Scientist: The target is the 6-O-methylguanine DNA methyltransferase DNA binding domain protein: MKLDLETFRQDVYSVVAAVPRGKLITYGQIAMLVGRPQNARLAGHVLHQAPYSQHLPCHRVVNSSGRCAPHWAEQRLLLEAEGVTFKPNGCADMRKHQWRFMEIGTEDMVHKP

The starting nanobody, numbered sequentially like the target, is: QVQLQESGGGLVQPGGSLRLSCAASGFTFSSYDMYWVRQAPEKGLEWVSTIEADGSNTYYKDSVKGRFTVSRDNAKNTLYLQMNSLKPEDAAQYYCARFGEQYPQKLYRGQGTQVTVSS

Backbone model:
Amino acid sequence: MKLDLETFRQDVYSVVAAVPRGKLITYGQIAMLVGRPQNARLAGHVLHQAPYSQHLPCHRVVNSSGRCAPHWAEQRLLLEAEGVTFKPNGCADMRKHQWRFMEIGTEDMVHKP
Amino acid sequence: QVQLQESGGGLVQPGGSLRLSCAASGFTFSSYDMYWVRQAPEKGLEWVSTIEADGSNTYYKDSVKGRFTVSRDNAKNTLYLQMNSLKPEDAAQYYCARFGEQYPQKLYRGQGTQVTVSS
């Protein structure tokens, strides 16, 4: 099956745009939600190229451990401003802040695409 | 060119009050959320407070809630932080800040103003 990069890009943008203030999503979660669970690195690459005009909340995307992007020290400040807490090892507290949309929307599972 | 100039810091006793001001220029102030961040010696930057561009919503770090009040005057391009019931843990260099629009968003801040709390 051939990857349609433009469709993948737009789906990644849509997922990230939906992440609520104060919640975190991982690159792996994004990849899973867009139907490409093996493409977490590609999701990260696509987000790095996001158009400025979309104002996507890219700061809400972290790795599976809750680690912020290297060389973007401001990411932590943006997250703290939204109520995200961090552990002593410098990673965000994923237990408290990871977006669990599947659990919140269980009554809507019949509409899952 | 974004320019931010903080003022109003000083020495105060525990329980005292200070009002910080920040003069903004070089951008459309009323279009941007504004932030107060602070830095104690040998520590990283710490978020303190946010006010939305139109002033409609304010947000605070838990340890300052009820003691600090952020406000803005968009006609004067000025951001304020009223700090009451100051504690030694509040001693820091305070910066007025704005984030850039481009990913990865950078922090634009002034040179800061020093708040010292001592008995």

Colleague: The structures are modelled, so every binding effect is a prediction rather than a measurement.

Scientist: In the binder's CDR3, Gln105 rests against target Trp72 and hydrogen-bonds to it through its own backbone. Does a variant with tryptophan in place of Gln105 bind more tightly than the starting design?

Colleague: No, it is predicted to bind far less tightly. No reliable pose emerges, though the large ring may crowd the loop.

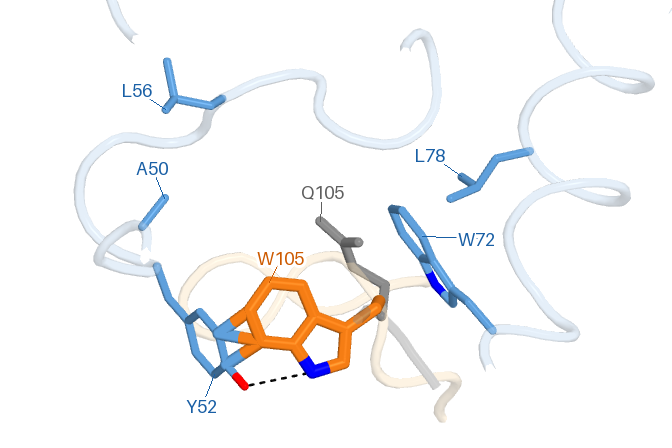
Tryptophan (orange) in place of Gln105 (gray), with target residues including Tyr52 and Trp72 in blue. The close-ups each come from a single predicted structure, whose polar contacts are dashed; the discussion ignores those that don't recur across predictions.

Scientist: Binder Leu107 contacts target Glu74 and makes a backbone hydrogen bond to it. Should arginine in its place go into affinity maturation?

Colleague: No, it seems to undermine predicted binding. Arginine could in principle pair with glutamate, but the pose is too uncertain to explain the loss.

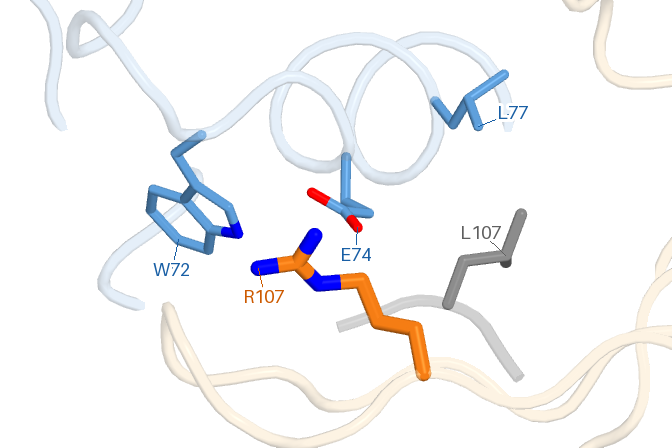
Arginine in place of Leu107, overlaid on the earlier pose with target Trp72, Glu74 and Leu77.

Scientist: Binder Lys106 only grazes target Glu74. Could asparagine there boost affinity?

Colleague: No, it is expected to reduce binding. The contacts are uncertain, but losing a positive charge near Glu74 may matter.

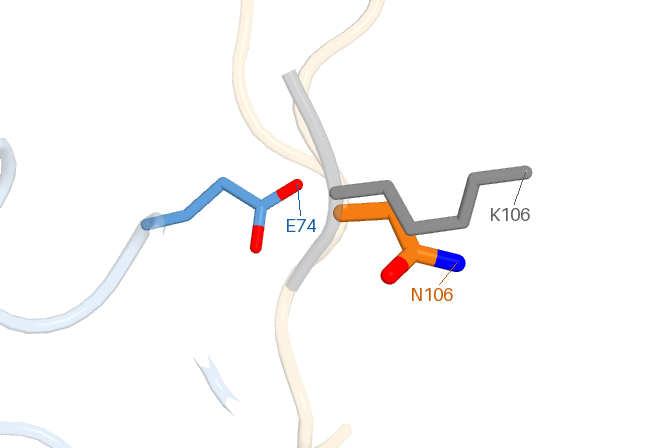
Asparagine in place of Lys106, with target Glu74.

Scientist: Binder Tyr103 lies against target His48, Cys58 and Trp72. Is glutamine in its place harmful or helpful?

Colleague: Harmful, the prediction suggests. There is no dependable pose, but glutamine probably cannot match the ring's broad packing surface.

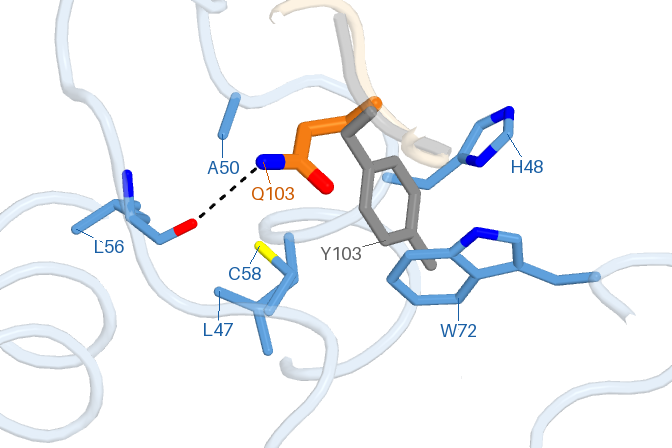
Glutamine in place of Tyr103, with target residues including His48, Cys58 and Trp72.

Scientist: Binder Pro104 sits against target Trp72. Is isoleucine there predicted to strengthen or weaken binding?

Colleague: To weaken it greatly, leaving the binder's placement unclear. Proline's restricted backbone may help shape this turn.

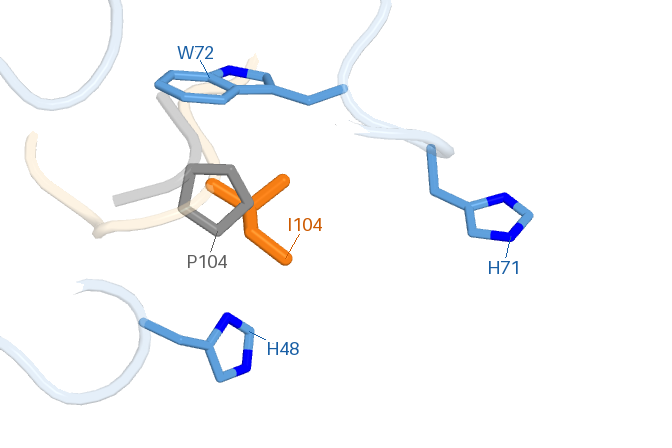
Isoleucine in place of Pro104, with target His48, His71 and Trp72.

Scientist: Back at binder Gln105, against target Trp72, does a histidine variant bind more tightly than the starting design?

Colleague: No, less tightly in the prediction, and without a trustworthy pose. Both histidine and tryptophan may fit less readily than flexible glutamine.

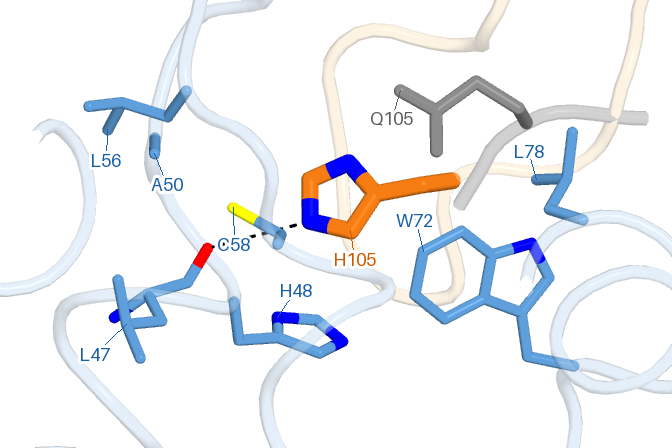
Histidine in place of Gln105, with target residues including His48, Cys58 and Trp72.

Scientist: Should arginine in place of binder Lys106, at the edge of target Glu74, go into affinity maturation?

Colleague: It is optional, as predicted binding seems unaffected, and it is not kept. Arginine brushes target His71, Trp72 and Glu74, and preserving the charge may be enough.

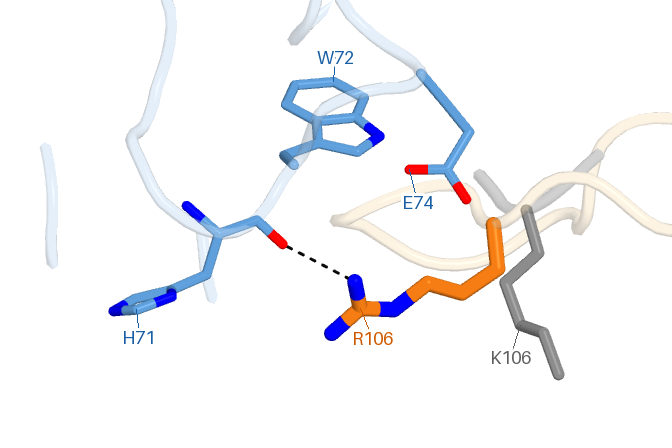
Arginine in place of Lys106, with target His71, Trp72 and Glu74.

Scientist: Could threonine in place of binder Pro104, which meets target Trp72, boost affinity?

Colleague: No, computed binding falls sharply, with no clear pose. Polar threonine and nonpolar isoleucine both suffer, which suggests that proline's geometry matters.

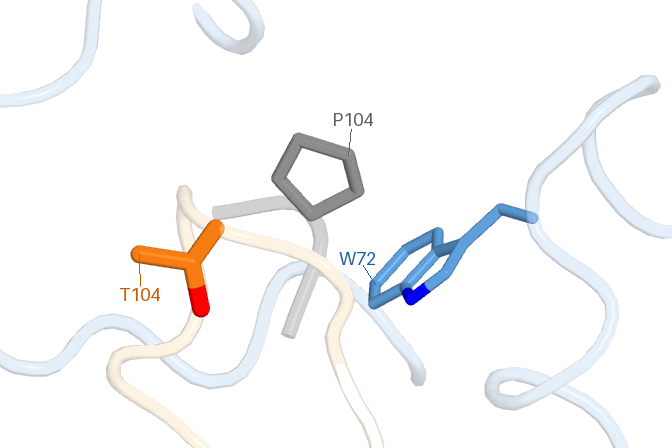
Threonine in place of Pro104, overlaid on the earlier pose with target Trp72.

Scientist: Is tyrosine in place of binder Lys106, with its faint contact to target Glu74, harmful or helpful?

Colleague: Apparently harmful to predicted binding, and the contacts are unresolved. Only arginine holds level among these replacements, again suggesting a preference for positive charge.

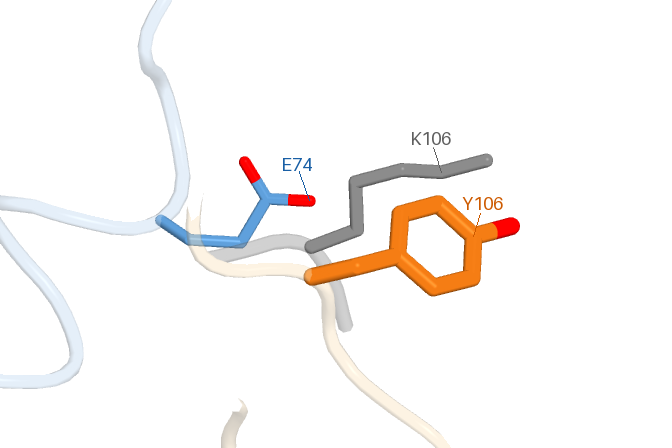
Tyrosine in place of Lys106, with target Glu74.

Scientist: Binder Leu107 has that packing contact and backbone hydrogen bond with target Glu74. Is proline there predicted to strengthen or weaken binding?

Colleague: To strengthen it, and this variant becomes the current lead. Proline still contacts Glu74, but has no backbone NH to donate, and the hydrogen bond is gone. The pose shifts: binder Glu101 gains backbone-to-backbone hydrogen bonds with target Cys58 and His59, and Tyr35 in CDR1 meets target Leu78. Meanwhile, binder Tyr103 leaves Cys58, and target Trp72 loses its contact with binder Pro104 and its hydrogen bond with Gln105. Proline may stiffen CDR3 in a shape whose new backbone pairing outweighs those losses.

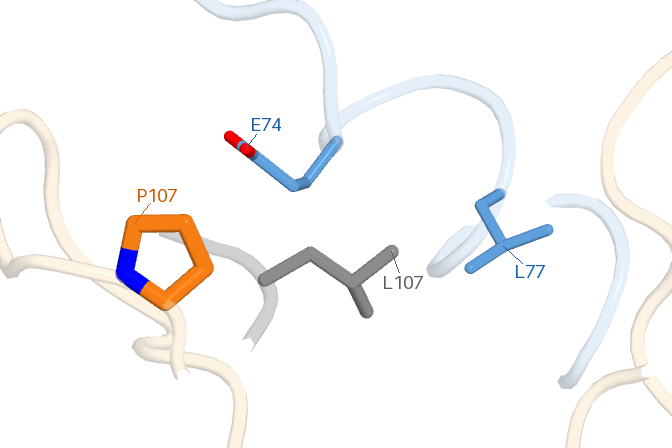
Proline in place of Leu107, with target Glu74 and Leu77.

Scientist: Binder Gln105 now lies against target Tyr52 and makes a backbone hydrogen bond to it. Does a tryptophan variant bind more tightly than the current lead?

Colleague: No, far less tightly by prediction, with no credible pose. Its bulk seems hard to accommodate in either arrangement.

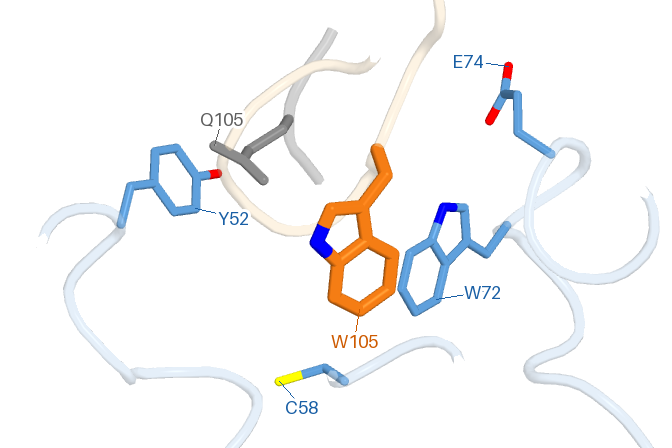
Tryptophan in place of Gln105, overlaid on the earlier pose with target Tyr52, Cys58, Trp72 and Glu74.

Scientist: Binder Glu101 touches target His59 and pairs with the backbone of Cys58 and His59. Should glutamine there go into affinity maturation?

Colleague: It is optional, since modelled binding stays level, and glutamate remains. Glutamine keeps those contacts and adds target Pro57, so the negative charge appears dispensable.

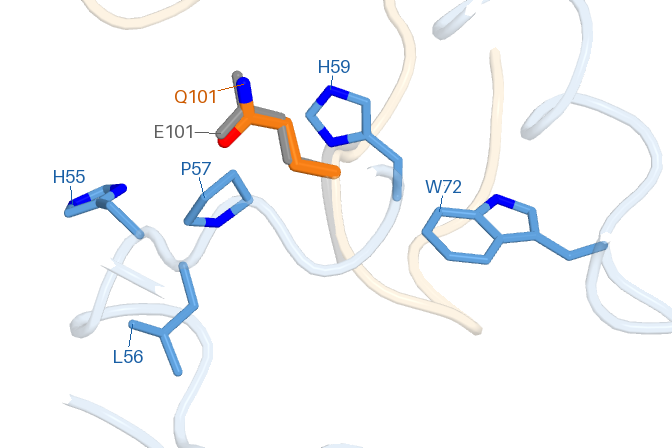
Glutamine in place of Glu101, with target residues including Pro57 and His59.

Scientist: Phe99 in CDR3 presses against Glu74 and Leu78 on a target helix. Could valine in its place boost affinity?

Colleague: No, a large drop is predicted. The pose is uncertain, but valine is probably too short to cover that surface.

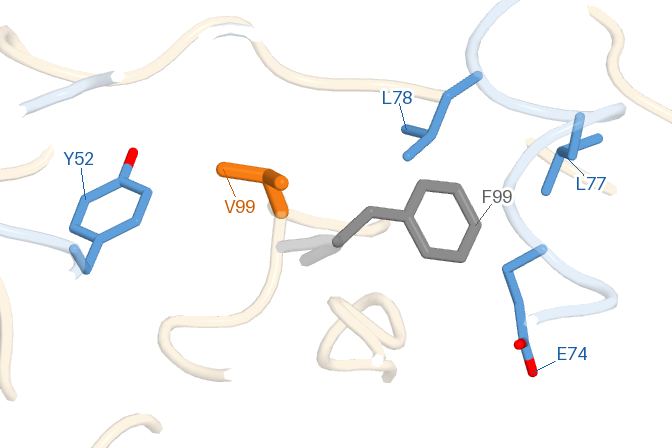
Valine in place of Phe99, with target Tyr52, Glu74, Leu77 and Leu78.

Scientist: Is leucine in place of binder Glu101, the backbone partner of target Cys58 and His59, harmful or helpful?

Colleague: Very helpful, according to the prediction, and it joins Pro107 in the current lead. Leucine keeps both backbone bonds and nestles against target His55, Leu56, Pro57 and His59. Binder Trp47 also gains contact with target Leu77, while binder Tyr103 stops packing against target His48. Since glutamine removes the charge without benefit, the gain probably comes from nonpolar packing along this target loop.

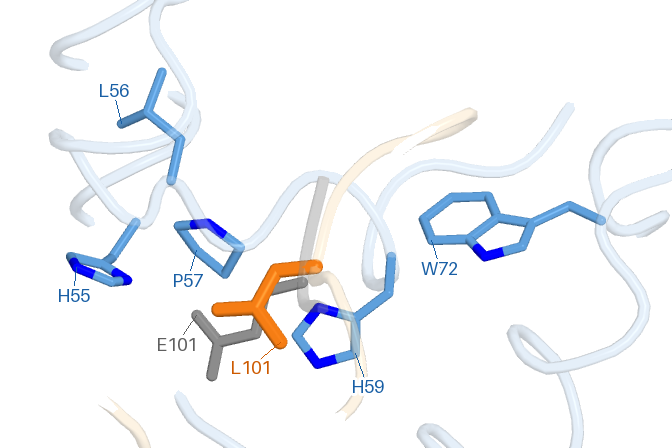
Leucine in place of Glu101, with target His55, Leu56, Pro57, His59 and Trp72.

Scientist: Tyr59 in the binder's CDR2 leans on target Arg21. Is leucine there predicted to strengthen or weaken binding?

Colleague: To weaken it greatly. Leucine only skims target Arg21 and Ala81, and a new salt bridge from binder Glu52 to Arg21 does not make up the difference. That arginine may favor a flat aromatic face.

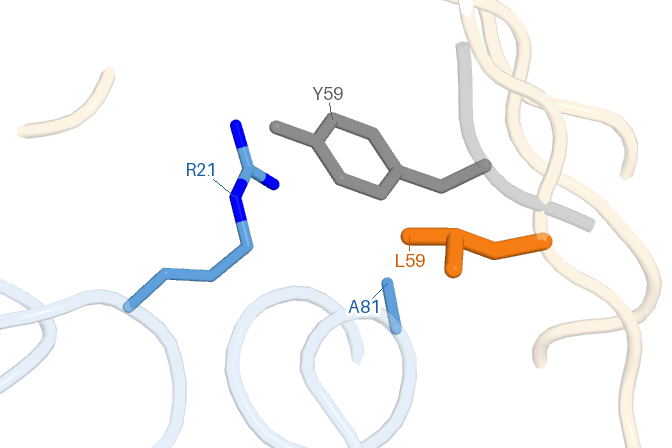
Leucine in place of Tyr59, with target Arg21 and Ala81.

Scientist: Gly100 in CDR3 hardly reaches target Trp72 and Leu78. Does a methionine variant bind more tightly than the current lead?

Colleague: No, modelled binding is far weaker, with no reliable placement. The loop may need glycine's small size or unusual backbone angles.

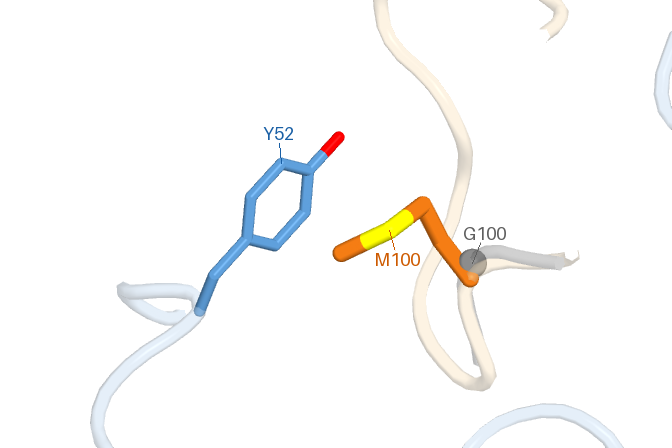
Methionine in place of Gly100, with target Tyr52.

Scientist: Ser31 in CDR1 just brushes target His55. Should threonine there go into affinity maturation?

Colleague: It is optional, with binding expected to stay about the same, so serine remains. Threonine makes the same glancing contact, probably too peripheral to matter.

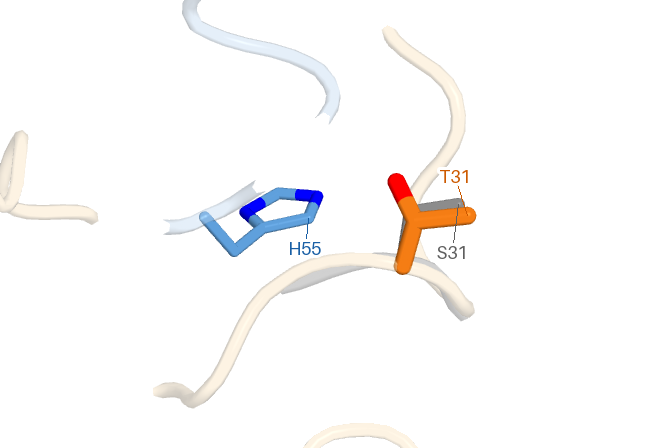
Threonine in place of Ser31, with target His55.

Scientist: Could tryptophan in place of binder Tyr59, against target Arg21, boost affinity?

Colleague: No, predicted binding stays level, and tyrosine is kept. Tryptophan maintains the Arg21 packing that leucine loses, supporting a preference for an aromatic ring.

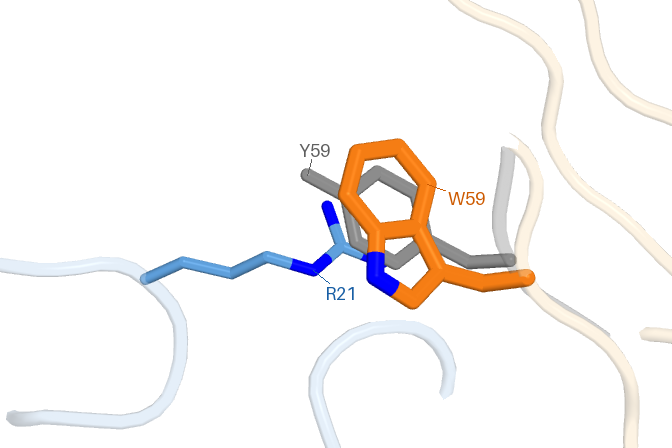
Tryptophan in place of Tyr59, with target Arg21.

Scientist: Gln102 in CDR3 contacts target Ala50, Tyr52 and Cys58, and hydrogen-bonds to the Ala50 backbone. Is glycine there predicted to strengthen or weaken binding?

Colleague: To weaken it severely, with no convincing pose. Removing the side chain presumably sacrifices those contacts and loosens the loop.

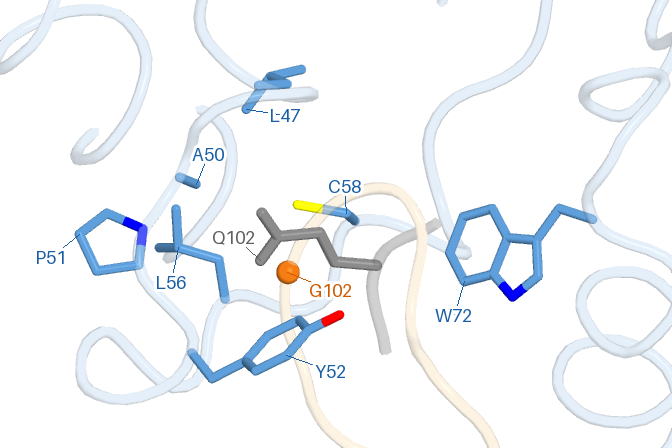
Glycine in place of Gln102, with target residues including Ala50, Tyr52 and Cys58.

Scientist: Which design comes out best overall?

Colleague: The one with proline in place of Leu107 and leucine in place of Glu101, predicted to bind far better than the start: QVQLQESGGGLVQPGGSLRLSCAASGFTFSSYDMYWVRQAPEKGLEWVSTIEADGSNTYYKDSVKGRFTVSRDNAKNTLYLQMNSLKPEDAAQYYCARFGLQYPQKPYRGQGTQVTVSS

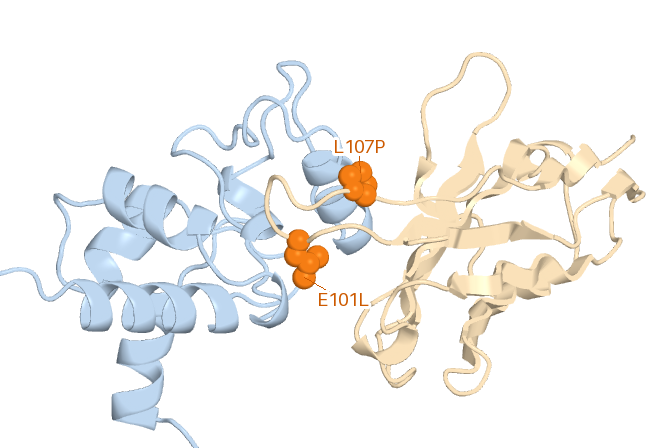
The final complex, with the target pale blue, the binder pale orange, and the Leu101 and Pro107 side chains as orange spheres.

Scientist: What does this target want from a binder?

Colleague: The predictions favor a CDR3 that pairs its backbone with target Cys58 and His59 and lays nonpolar Leu101 along the adjoining loop. Binder Gln102 supplies a hydrogen bond to target Ala50, aromatic Tyr103 covers target His71 and Trp72, and Gln105 meets target Tyr52. Pro107 and Gly100 probably support the loop's shape, as Pro104 seems to in the starting design.

The target helix around Leu77 and Leu78 takes hydrophobic side chains: binder Phe99, along with Tyr35, Val37, Leu45 and Trp47, four positions no variant tests. The predictions also favor an aromatic residue at binder position 59 against target Arg21 and, at least in the starting pose, a positive charge at 106.

They argue against shrinking binder Phe99 or Gln102, adding bulk at Gly100, placing rings at 105 or arginine at 107, and giving up Pro104 or the aromatic side chains at 59 and 103.